# Side-chain changes in a minibinder against a PIG-L family deacetylase

The target was a PIG-L family deacetylase from unclassified Acidobacteriota. Its site consisted mostly of loops, where acidic residues lay among aromatic ones.

Target sequence: MWIVGASASGPSRGSARPAWSTSTSRSIFVSWRSIVVDRPLAGRTVLAVFAHPDDESLACGGTLARLADAGARVVLLCGSRGESGSISDPALVPDGDLAGVRTRELAEAAAVLGIADAIVLDHPDGDLRWDDVTEFHEEIVAALYQYRPDAVITFAEDGLYWHLDHIGVHERTYTAVKTLGAGAPPLFYVTMPKGVMRKIAEAAHAKGGALPDASFWGIEPDAFGDAAIPPTFSIDVRDWVPRKLAALRCHRTQMGPNNPIAWIDEDEARRWLGSEYFRRSPLESDTAESVLEQLGEPVASS

Starting minibinder, 74 residues: MIKRASVFKKKDGVFYSLAIQFNEETKIFKVKGFAPSENFKKSFIGELKIPLTGDLEKDVERVAEIIIEKAKKL

Computed backbone of the complex, before any changes:
């Protein structure tokens, strides 16, 4: 069954905490507004634009889950089905259809994060920066008009670790948002600070994972955040780390022994992935208050 | 069929980011890439054939090594 997702309407989450209190005793019948669960982003929409199944969880899974819990509609536009990615266990892909498997893995991760709509495009994995750039641009513009988001999230210029597809998604999302001019929603860039993935790789190695300098995914851990433009604010996602990890692990084809994230526990993840980092694009945007900055804190200068 | 890989290498303090395509019919590798630590000024595109080992991951790694050595001379 389950109708439960909507009827479980989180009152156990929200209503388990004490109602508003003053120093005076008040009747529970003061008003429903006095006991309504706080959903400050009800009626707001956030569009996240990424390249491959798992990017949404790695880059900002905690933030997406926190936005959803705050009442926002989270929409994901994923540029490819990830068909050129690694396969942790051949038994997960018995028919050789990695695109189909990763599309289903993304649907599971989206459910864990509370993503309302996950749209998976079919641009060739590994060629997003150059192939059909006009089509991808137009698809992002169409999503902007369809969903009318209050904020857009994508990769920063560094694409987390300079992955060419991630850079391509950054470029296409930038140009798409720019076409809306002064009426555009604010655009936010997510990045991972230098050193975070190195610490995760070292923790994985201590548990018997691949060496930190070996090709985890074929990627140097020190590439994450290298030469990146510094973020300006962070969002505390420590309470959403369990969902971030669960979503990452839905991508089972990507969670092989060469992936350092497959080795860390919840406490380690809270330690290293408990903040997610953002910078607002300099693009002209409407004057509406930002839904992301509402949740965030300025990054300390040191 | 086109097989695609993303390859990331550090050589002499420079990170290289490569998009490599292999055409299974022609046996040609097509490589696009750049060195981001050099502000994208070393962008390159190339095509090549190499003797194949039967292990595509190994062959892709060899292609990456060849291309990076050529890019260093630019």
């Amino acid at each position: 069954m389950w109708i439960v997702g909507a009827s479980a309407s989180g009152p156990s989450r929200g209503s388990a905490r004490p109602a508003w209190s003053t120093s005076t005793s008040r009747s529970i019948f003061v008003s429903w507004r006095s006991i309504v669960v706080d959903r400050p982003l009800a009626g707001r929409t956030v569009l996240a634009v990424f390249a491959h199944p798992d990017d949404e969880s790695l880059a900002c899974g905690g933030t997406l889950a926190r936005l959803a819990d705050a009442g926002a509609r989270v929409v994901l536009l994923c540029g490819s089905r990830g068909e050129s990615g690694s396969i942790s266990d051949p038994a997960l892909v018995p028919d050789g259809d990695l695109a189909g498997v990763r599309t289903r893995e993304l649907a599971e991760a989206a459910a864990v994060l509370g993503i309302a709509d996950a749209i998976v495009l079919d641009h060739p994995d590994g060629d997003l920066r150059w192939d059909d750039v006009t089509e991808f641009h137009e698809e992002i513009v169409a999503a902007l008009y369809q969903y009318r988001p209050d904020a857009v999230i994508t990769f920063a210029e560094d694409g987390l670790y300079w992955h060419l597809d991630h850079i391509g998604v950054h470029e296409r999302t930038y140009t798409a948002v720019k076409t809306l001019g002064a009426g555009a929603p604010p655009l936010f860039y997510v990045t991972m600070p230098k050193g975070v993935m190195r610490k995760i790789a070292e923790a994985a190695h201590a548990k018997g994972g691949a060496l930190p300098d070996a090709s985890f995914w074929g990627i140097e851990p020190d590439a994450f955040g290298d030469a990146a433009i510094p973020p300006t604010f962070s969002i505390d996602v420590r309470d959403w780390v369990p969902r971030k990890l669960a979503a990452l692990r839905c991508h089972r084809t990507q969670m092989g022994p060469n992936n350092p994230i497959a080795w860390i526990d919840e406490d380690e993840a809270r330690r290293w992935l408990g903040s997610e980092y953002f910078r607002r694009s300099p693009l002209e945007s409407d004057t509406a208050e930002s839904v992301l900055e509402q949740l965030g804190e300025p990054v300390a200068s040191s | 069929m086109i097989k695609r890989a993303s390859v990331f290498k550090k050589k002499d303090g420079v990170f290289y980011s490569l998009a490599i395509q292999f055409n299974e019919e022609t046996k040609i590798f097509k490589v696009k890439g750049f060195a981001p630590s050099e502000n994208f000024k070393k962008s390159f595109i190339g095509e090549l054939k190499i003797p194949l080992t039967g292990d595509l991951e190994k062959d892709v790694e060899r292609v990456a090594e060849i291309i990076i050595e050529k890019a260093k001379k630019l």

All structures and outcomes here came from prediction rather than measurement.

The binder presented four strands to the site. Its Phe8, Phe34, Pro36 and Phe40 covered a patch around target Tyr161, Trp162 and His163, while its Gln21 and Lys32 met target Asp127. Each variant was made from, and compared with, the best design so far, called the incumbent.

## Arginine 4 to glutamine

In a word, the prediction for arginine 4 to glutamine was worse, and by a wide margin. Binder Arg4, on the first strand, had rested against target Gly126. The variant could not be placed reliably, so its contacts were unknown, but losing a positive charge beside an acidic loop was a plausible cause. Arginine stayed.

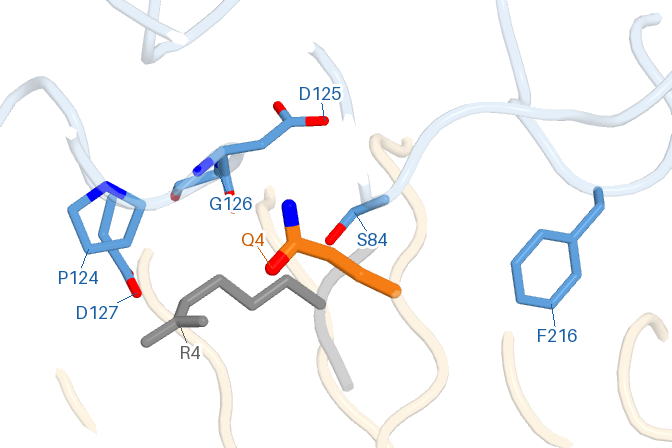
Arginine 4 to glutamine near target Gly126 and Asp127, with the old side chain gray, the new one orange and target residues blue. Dashes in these pictures mark polar contacts in a single prediction; the text follows the consensus of the predictions, so the two can differ.

## Proline 36 to serine

Changing proline 36 to serine was predicted to leave the design less able to bind. Binder Pro36, on the third strand, had lain against target Trp162. A small polar side chain may have suited that ring poorly, although there was no dependable pose to confirm this. Proline was retained.

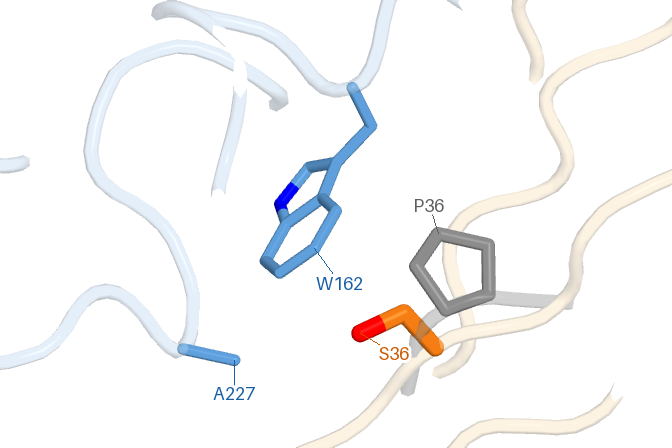
Proline 36 to serine, with target Trp162 and Ala227.

## Glutamine 21 to arginine

With glutamine 21 changed to arginine, the design was predicted to bind far more tightly. Binder Gln21, on the second strand, had hydrogen-bonded to target Asp127. Arginine formed salt bridges with target Asp127 and Asp132 and leaned on Trp130, so its length and charge probably both mattered.

Neighbouring contacts changed too. Binder Arg4 left target Gly126 for a salt bridge with Asp127, and binder Ala19 met target Trp130. Binder Lys32 lost its bridge to target Asp127, and binder Ser6 its hydrogen bond to target His163. This variant became the incumbent.

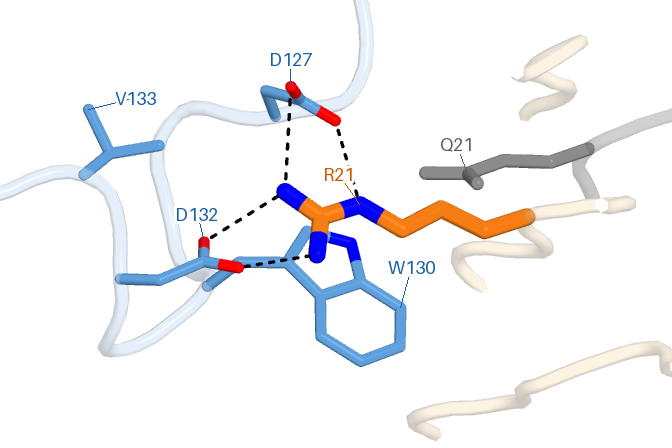
Glutamine 21 to arginine, with target Asp127, Trp130 and Asp132.

## Leucine 18 to phenylalanine

Changing leucine 18 to phenylalanine hurt computed binding. Both side chains at this second-strand position only grazed target Leu164, so the contacts did not explain the loss. Leucine stayed.

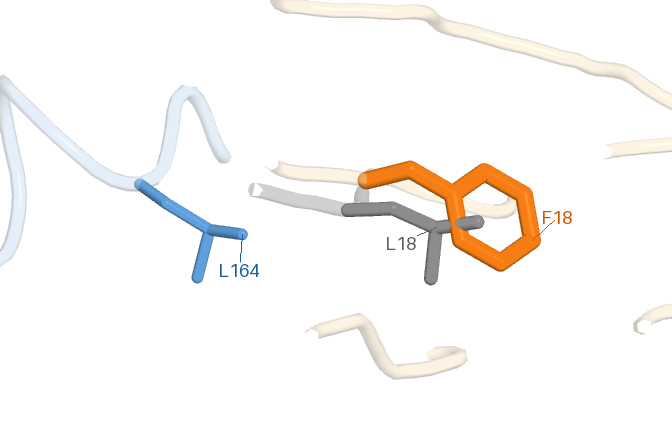
Leucine 18 to phenylalanine, with target Leu164.

## Phenylalanine 15 to leucine

For phenylalanine 15 to leucine, the predicted verdict was a roughly equivalent binder. The second-strand ring had lain along target Glu220, Asp222, Ala223 and Asp226, whereas leucine met target Trp162. One hydrophobic contact may have compensated for leaving a largely acidic surface. The change was not carried forward.

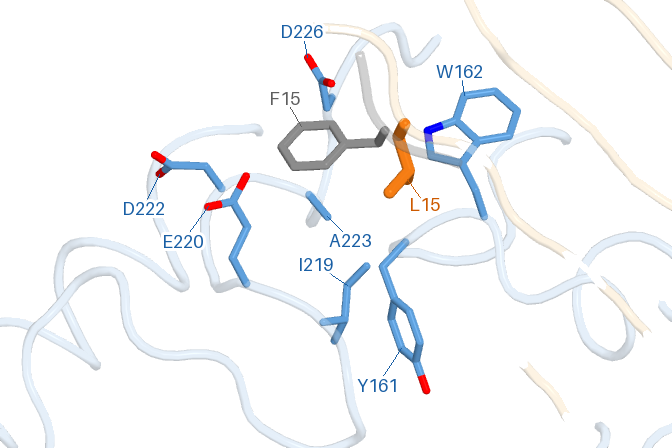
Phenylalanine 15 to leucine, with target Trp162, Glu220, Asp222, Ala223 and Asp226.

## Phenylalanine 40 to leucine

The prediction for phenylalanine 40 to leucine was best summed up as neutral. Binder Phe40, on the fourth strand, had touched target Trp162 in the starting design but had no consistent partner in the incumbent. Leucine found none either, and the incumbent stood.

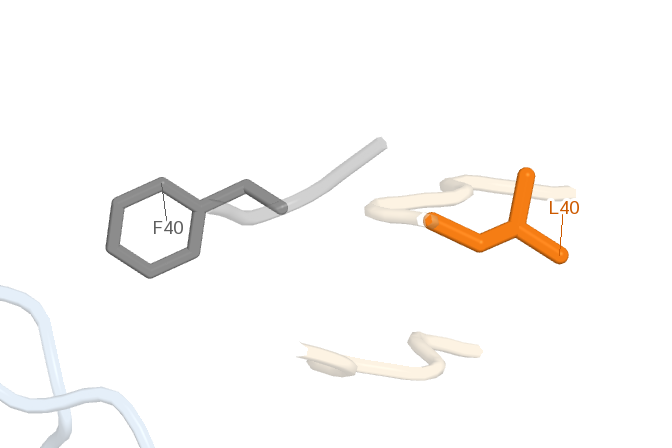
Phenylalanine 40 to leucine, with the old binder overlaid on the new pose.

## Phenylalanine 40 to valine

Changing phenylalanine 40 to valine was expected to leave the design about as able to bind. Valine also made no lasting target contact, suggesting that side-chain size mattered little here. Phenylalanine remained.

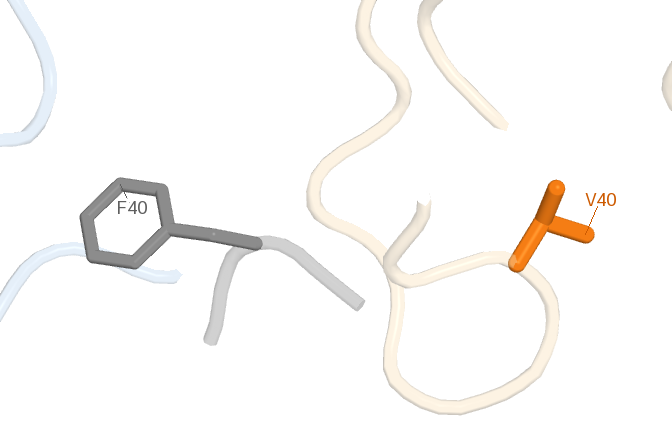
Phenylalanine 40 to valine, with the old binder overlaid on the new pose.

## Phenylalanine 8 to proline

With phenylalanine 8 changed to proline, modelled binding was far weaker. The first-strand ring had nestled against target Tyr161, His163, Gly218 and Ile219, while proline merely brushed Tyr161 and Trp162. The binder shifted: its Ala5 met target Trp217, its Phe15 met target Trp162, and its Ser17 traded packing against Trp162 for Leu164.

Losing the ring probably cost much, and proline, lacking a backbone amide hydrogen, may also have disturbed the strand. The change was dropped.

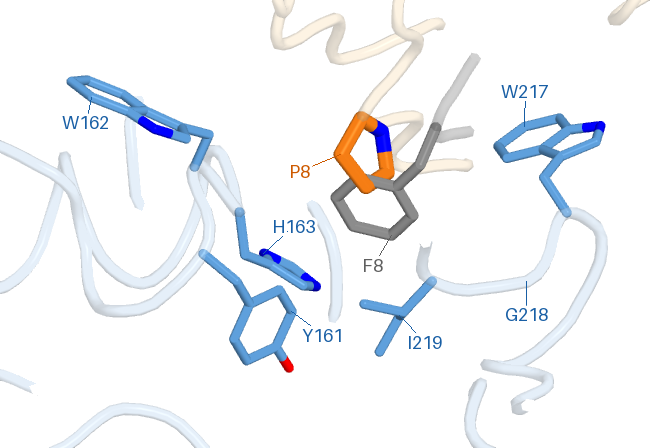
Phenylalanine 8 to proline, with target Tyr161, Trp162, His163 and Ile219.

## Lysine 10 to arginine

Changing lysine 10 to arginine helped predicted binding. Binder Lys10, on the first strand, had touched target Glu220. Arginine kept that contact and added salt bridges to target Glu220 and Asp226. Since the charge was unchanged, the gain probably came from the broader guanidinium group, which can span two carboxylates.

Binder Ser6 regained its hydrogen bond to target His163, and binder Phe15 exchanged its acidic neighbours for target Trp162. This variant became the incumbent.

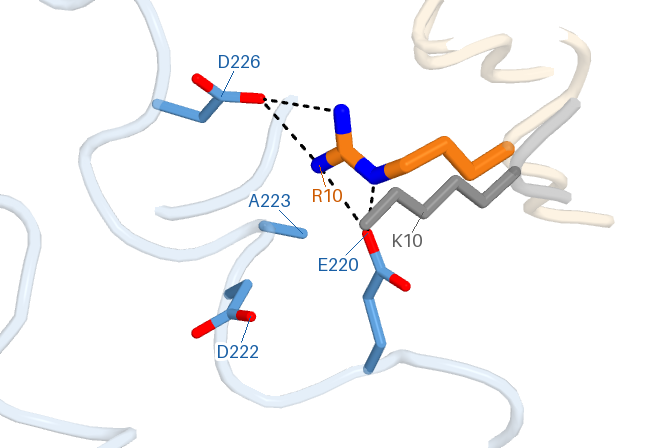
Lysine 10 to arginine, with target Glu220 and Asp226.

## Arginine 21 to glutamine

For arginine 21 back to glutamine, the computed verdict was an impaired binder. A hydrogen bond to target Asp127 replaced the bridges to Asp127 and Asp132 and the contact with Trp130, while binder Arg4 again touched target Gly126. The reversal supported the case for a long cationic side chain, and Arg21 stayed.

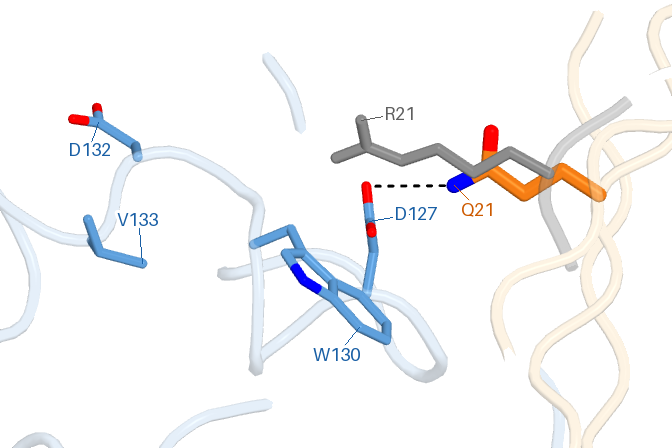
Arginine 21 to glutamine, with target Asp127, Trp130 and Asp132.

## Phenylalanine 8 to glutamine

In short, the prediction for phenylalanine 8 to glutamine was far worse. Glutamine hydrogen-bonded to the backbone of target Tyr161 but gave up the ring's packing against Tyr161, His163 and Ile219. Binder Phe15 regained contact with target Glu220. Because glutamine fits strands more readily than proline, lost packing seemed the likeliest cause common to both. Phe8 was kept.

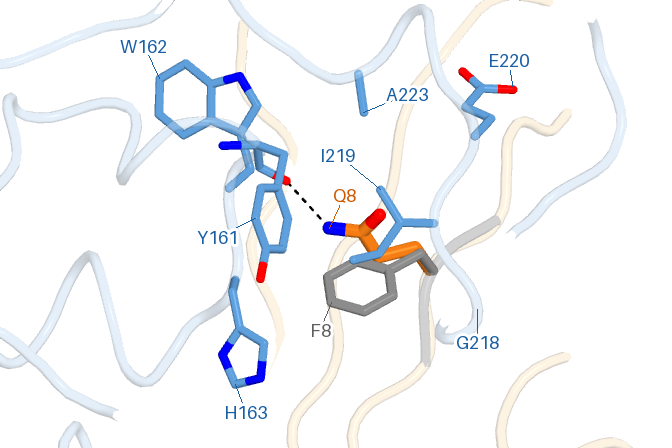
Phenylalanine 8 to glutamine, with target Tyr161, His163 and Ile219.

## Proline 36 to valine

Changing proline 36 to valine was predicted to leave the design better able to bind. Valine preserved the contact with target Trp162. Binder Lys41 newly settled against target Trp162 and Ala227, hydrogen-bonding to the latter's backbone. Valine is nonpolar, unlike serine, and favors strands, unlike proline, which may have helped position the neighbouring strand. This variant became the incumbent.

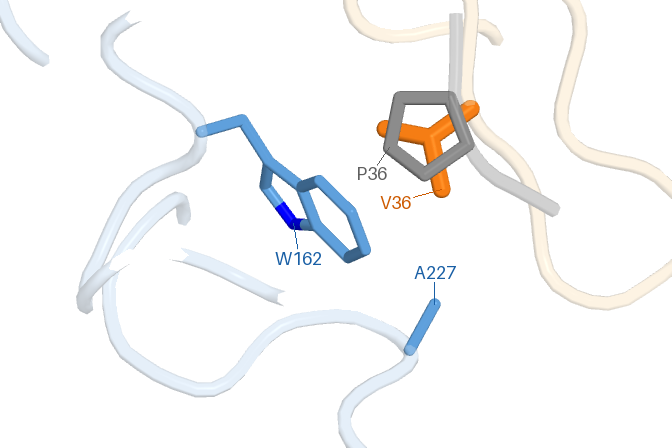
Proline 36 to valine, with target Trp162 and Ala227.

## Leucine 48 to isoleucine

With leucine 48 changed to isoleucine, the design was expected to bind about as tightly. Neither residue at this fourth-strand position consistently reached the target. Binder Ala19 lost contact with target Trp130 at no evident cost. The incumbent stood.

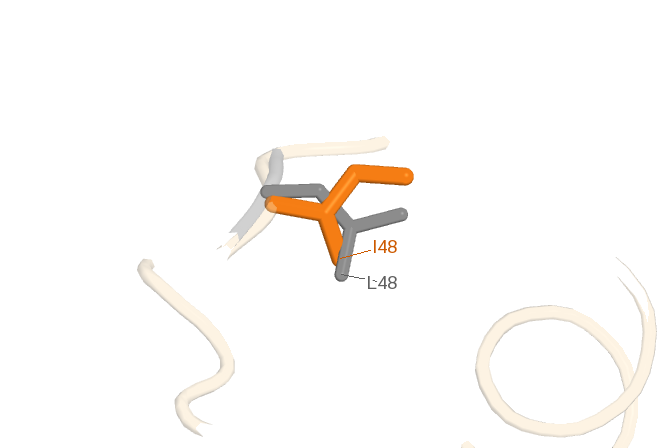
Leucine 48 to isoleucine, with no target residue near enough to draw.

## Arginine 4 to glutamine, on a later incumbent

In this background, arginine 4 to glutamine greatly hurt computed binding. Binder Arg4 by then lay against target Pro124 and Asp127, forming a salt bridge with the latter. No trustworthy pose emerged for the variant, but large losses in both backgrounds suggested a need for positive charge here. Arg4 remained.

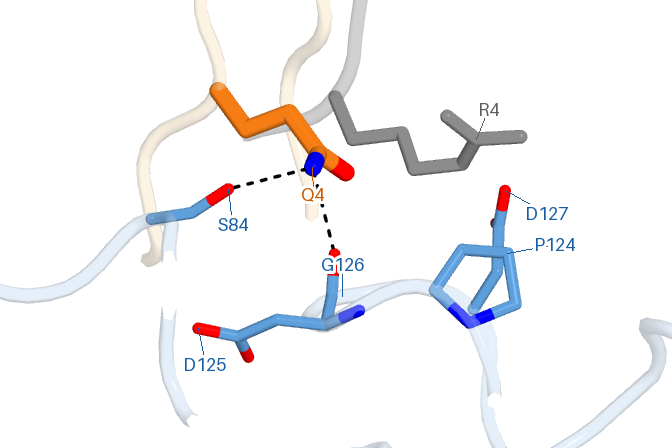
Arginine 4 to glutamine, with target Pro124 and Asp127.

## Lysine 41 to phenylalanine

For lysine 41 to phenylalanine, the predicted verdict was a severely impaired binder. This fourth-strand lysine had combined packing against target Trp162 and Ala227 with a hydrogen bond to the Ala227 backbone. A phenyl ring cannot donate such a bond and may have been too bulky, though the variant's placement was too uncertain to tell. Lysine stayed.

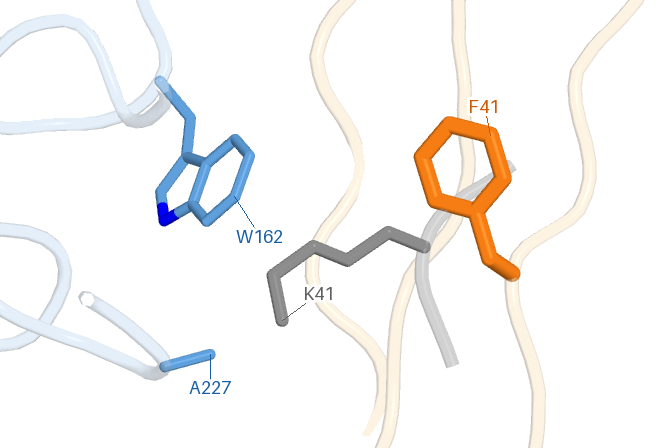
Lysine 41 to phenylalanine, with target Trp162 and Ala227.

## Valine 31 to lysine

Put briefly, the prediction for valine 31 to lysine was far worse. Binder Val31, on the third strand, had only skimmed target Trp130, and the variant had no reliable pose, so contacts explained little. Strand side chains alternate faces, and lysine may have put a charge into the binder's core. Valine was retained.

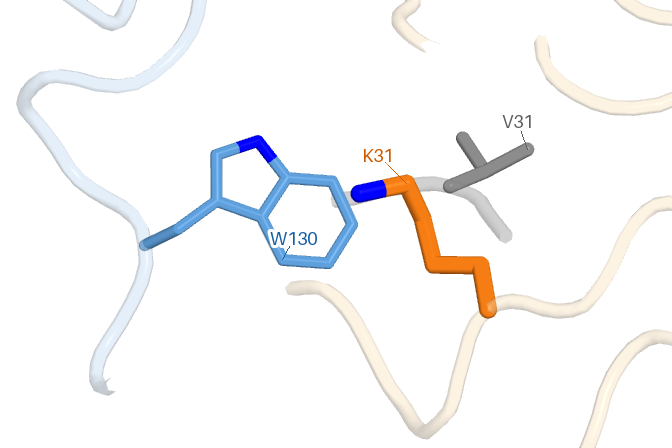
Valine 31 to lysine near target Trp130, with the variant overlaid on the earlier design's pose.

## The final design

The best design carried glutamine 21 to arginine, lysine 10 to arginine and proline 36 to valine. It was predicted to bind far better than the start, with a confidently modelled interface.

Final sequence: MIKRASVFKRKDGVFYSLAIRFNEETKIFKVKGFAVSENFKKSFIGELKIPLTGDLEKDVERVAEIIIEKAKKL

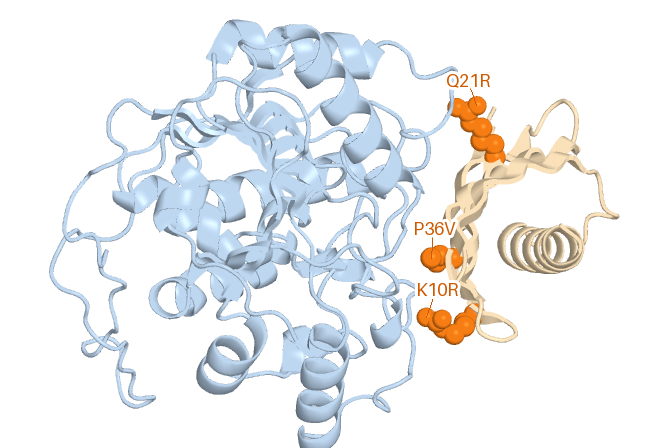
The final complex, with the target pale blue, the binder pale orange and side chains differing from the start as orange spheres.

## What this target wanted from a binder

The predictions favored arginines facing both acidic regions: binder Arg4 at target Asp127, binder Arg21 at target Asp127 and Asp132, and binder Arg10 at target Glu220 and Asp226.

At the aromatic patch, they favored binder Phe8 against target Tyr161, His163 and Ile219. Beside target Trp162, they favored a nonpolar, strand-forming valine at binder position 36 and a lysine at 41 that could both pack and donate a hydrogen bond. Binder Phe34 and Lys32 also packed against target Trp162 and Trp130 respectively, but were never varied.

Binder positions 15, 40 and 48 tolerated the aliphatic replacements tried. The predictions argued against neutralizing Arg4 or Arg21, removing the ring at 8, and placing serine at 36, phenylalanine at 18 or 41, or lysine at 31.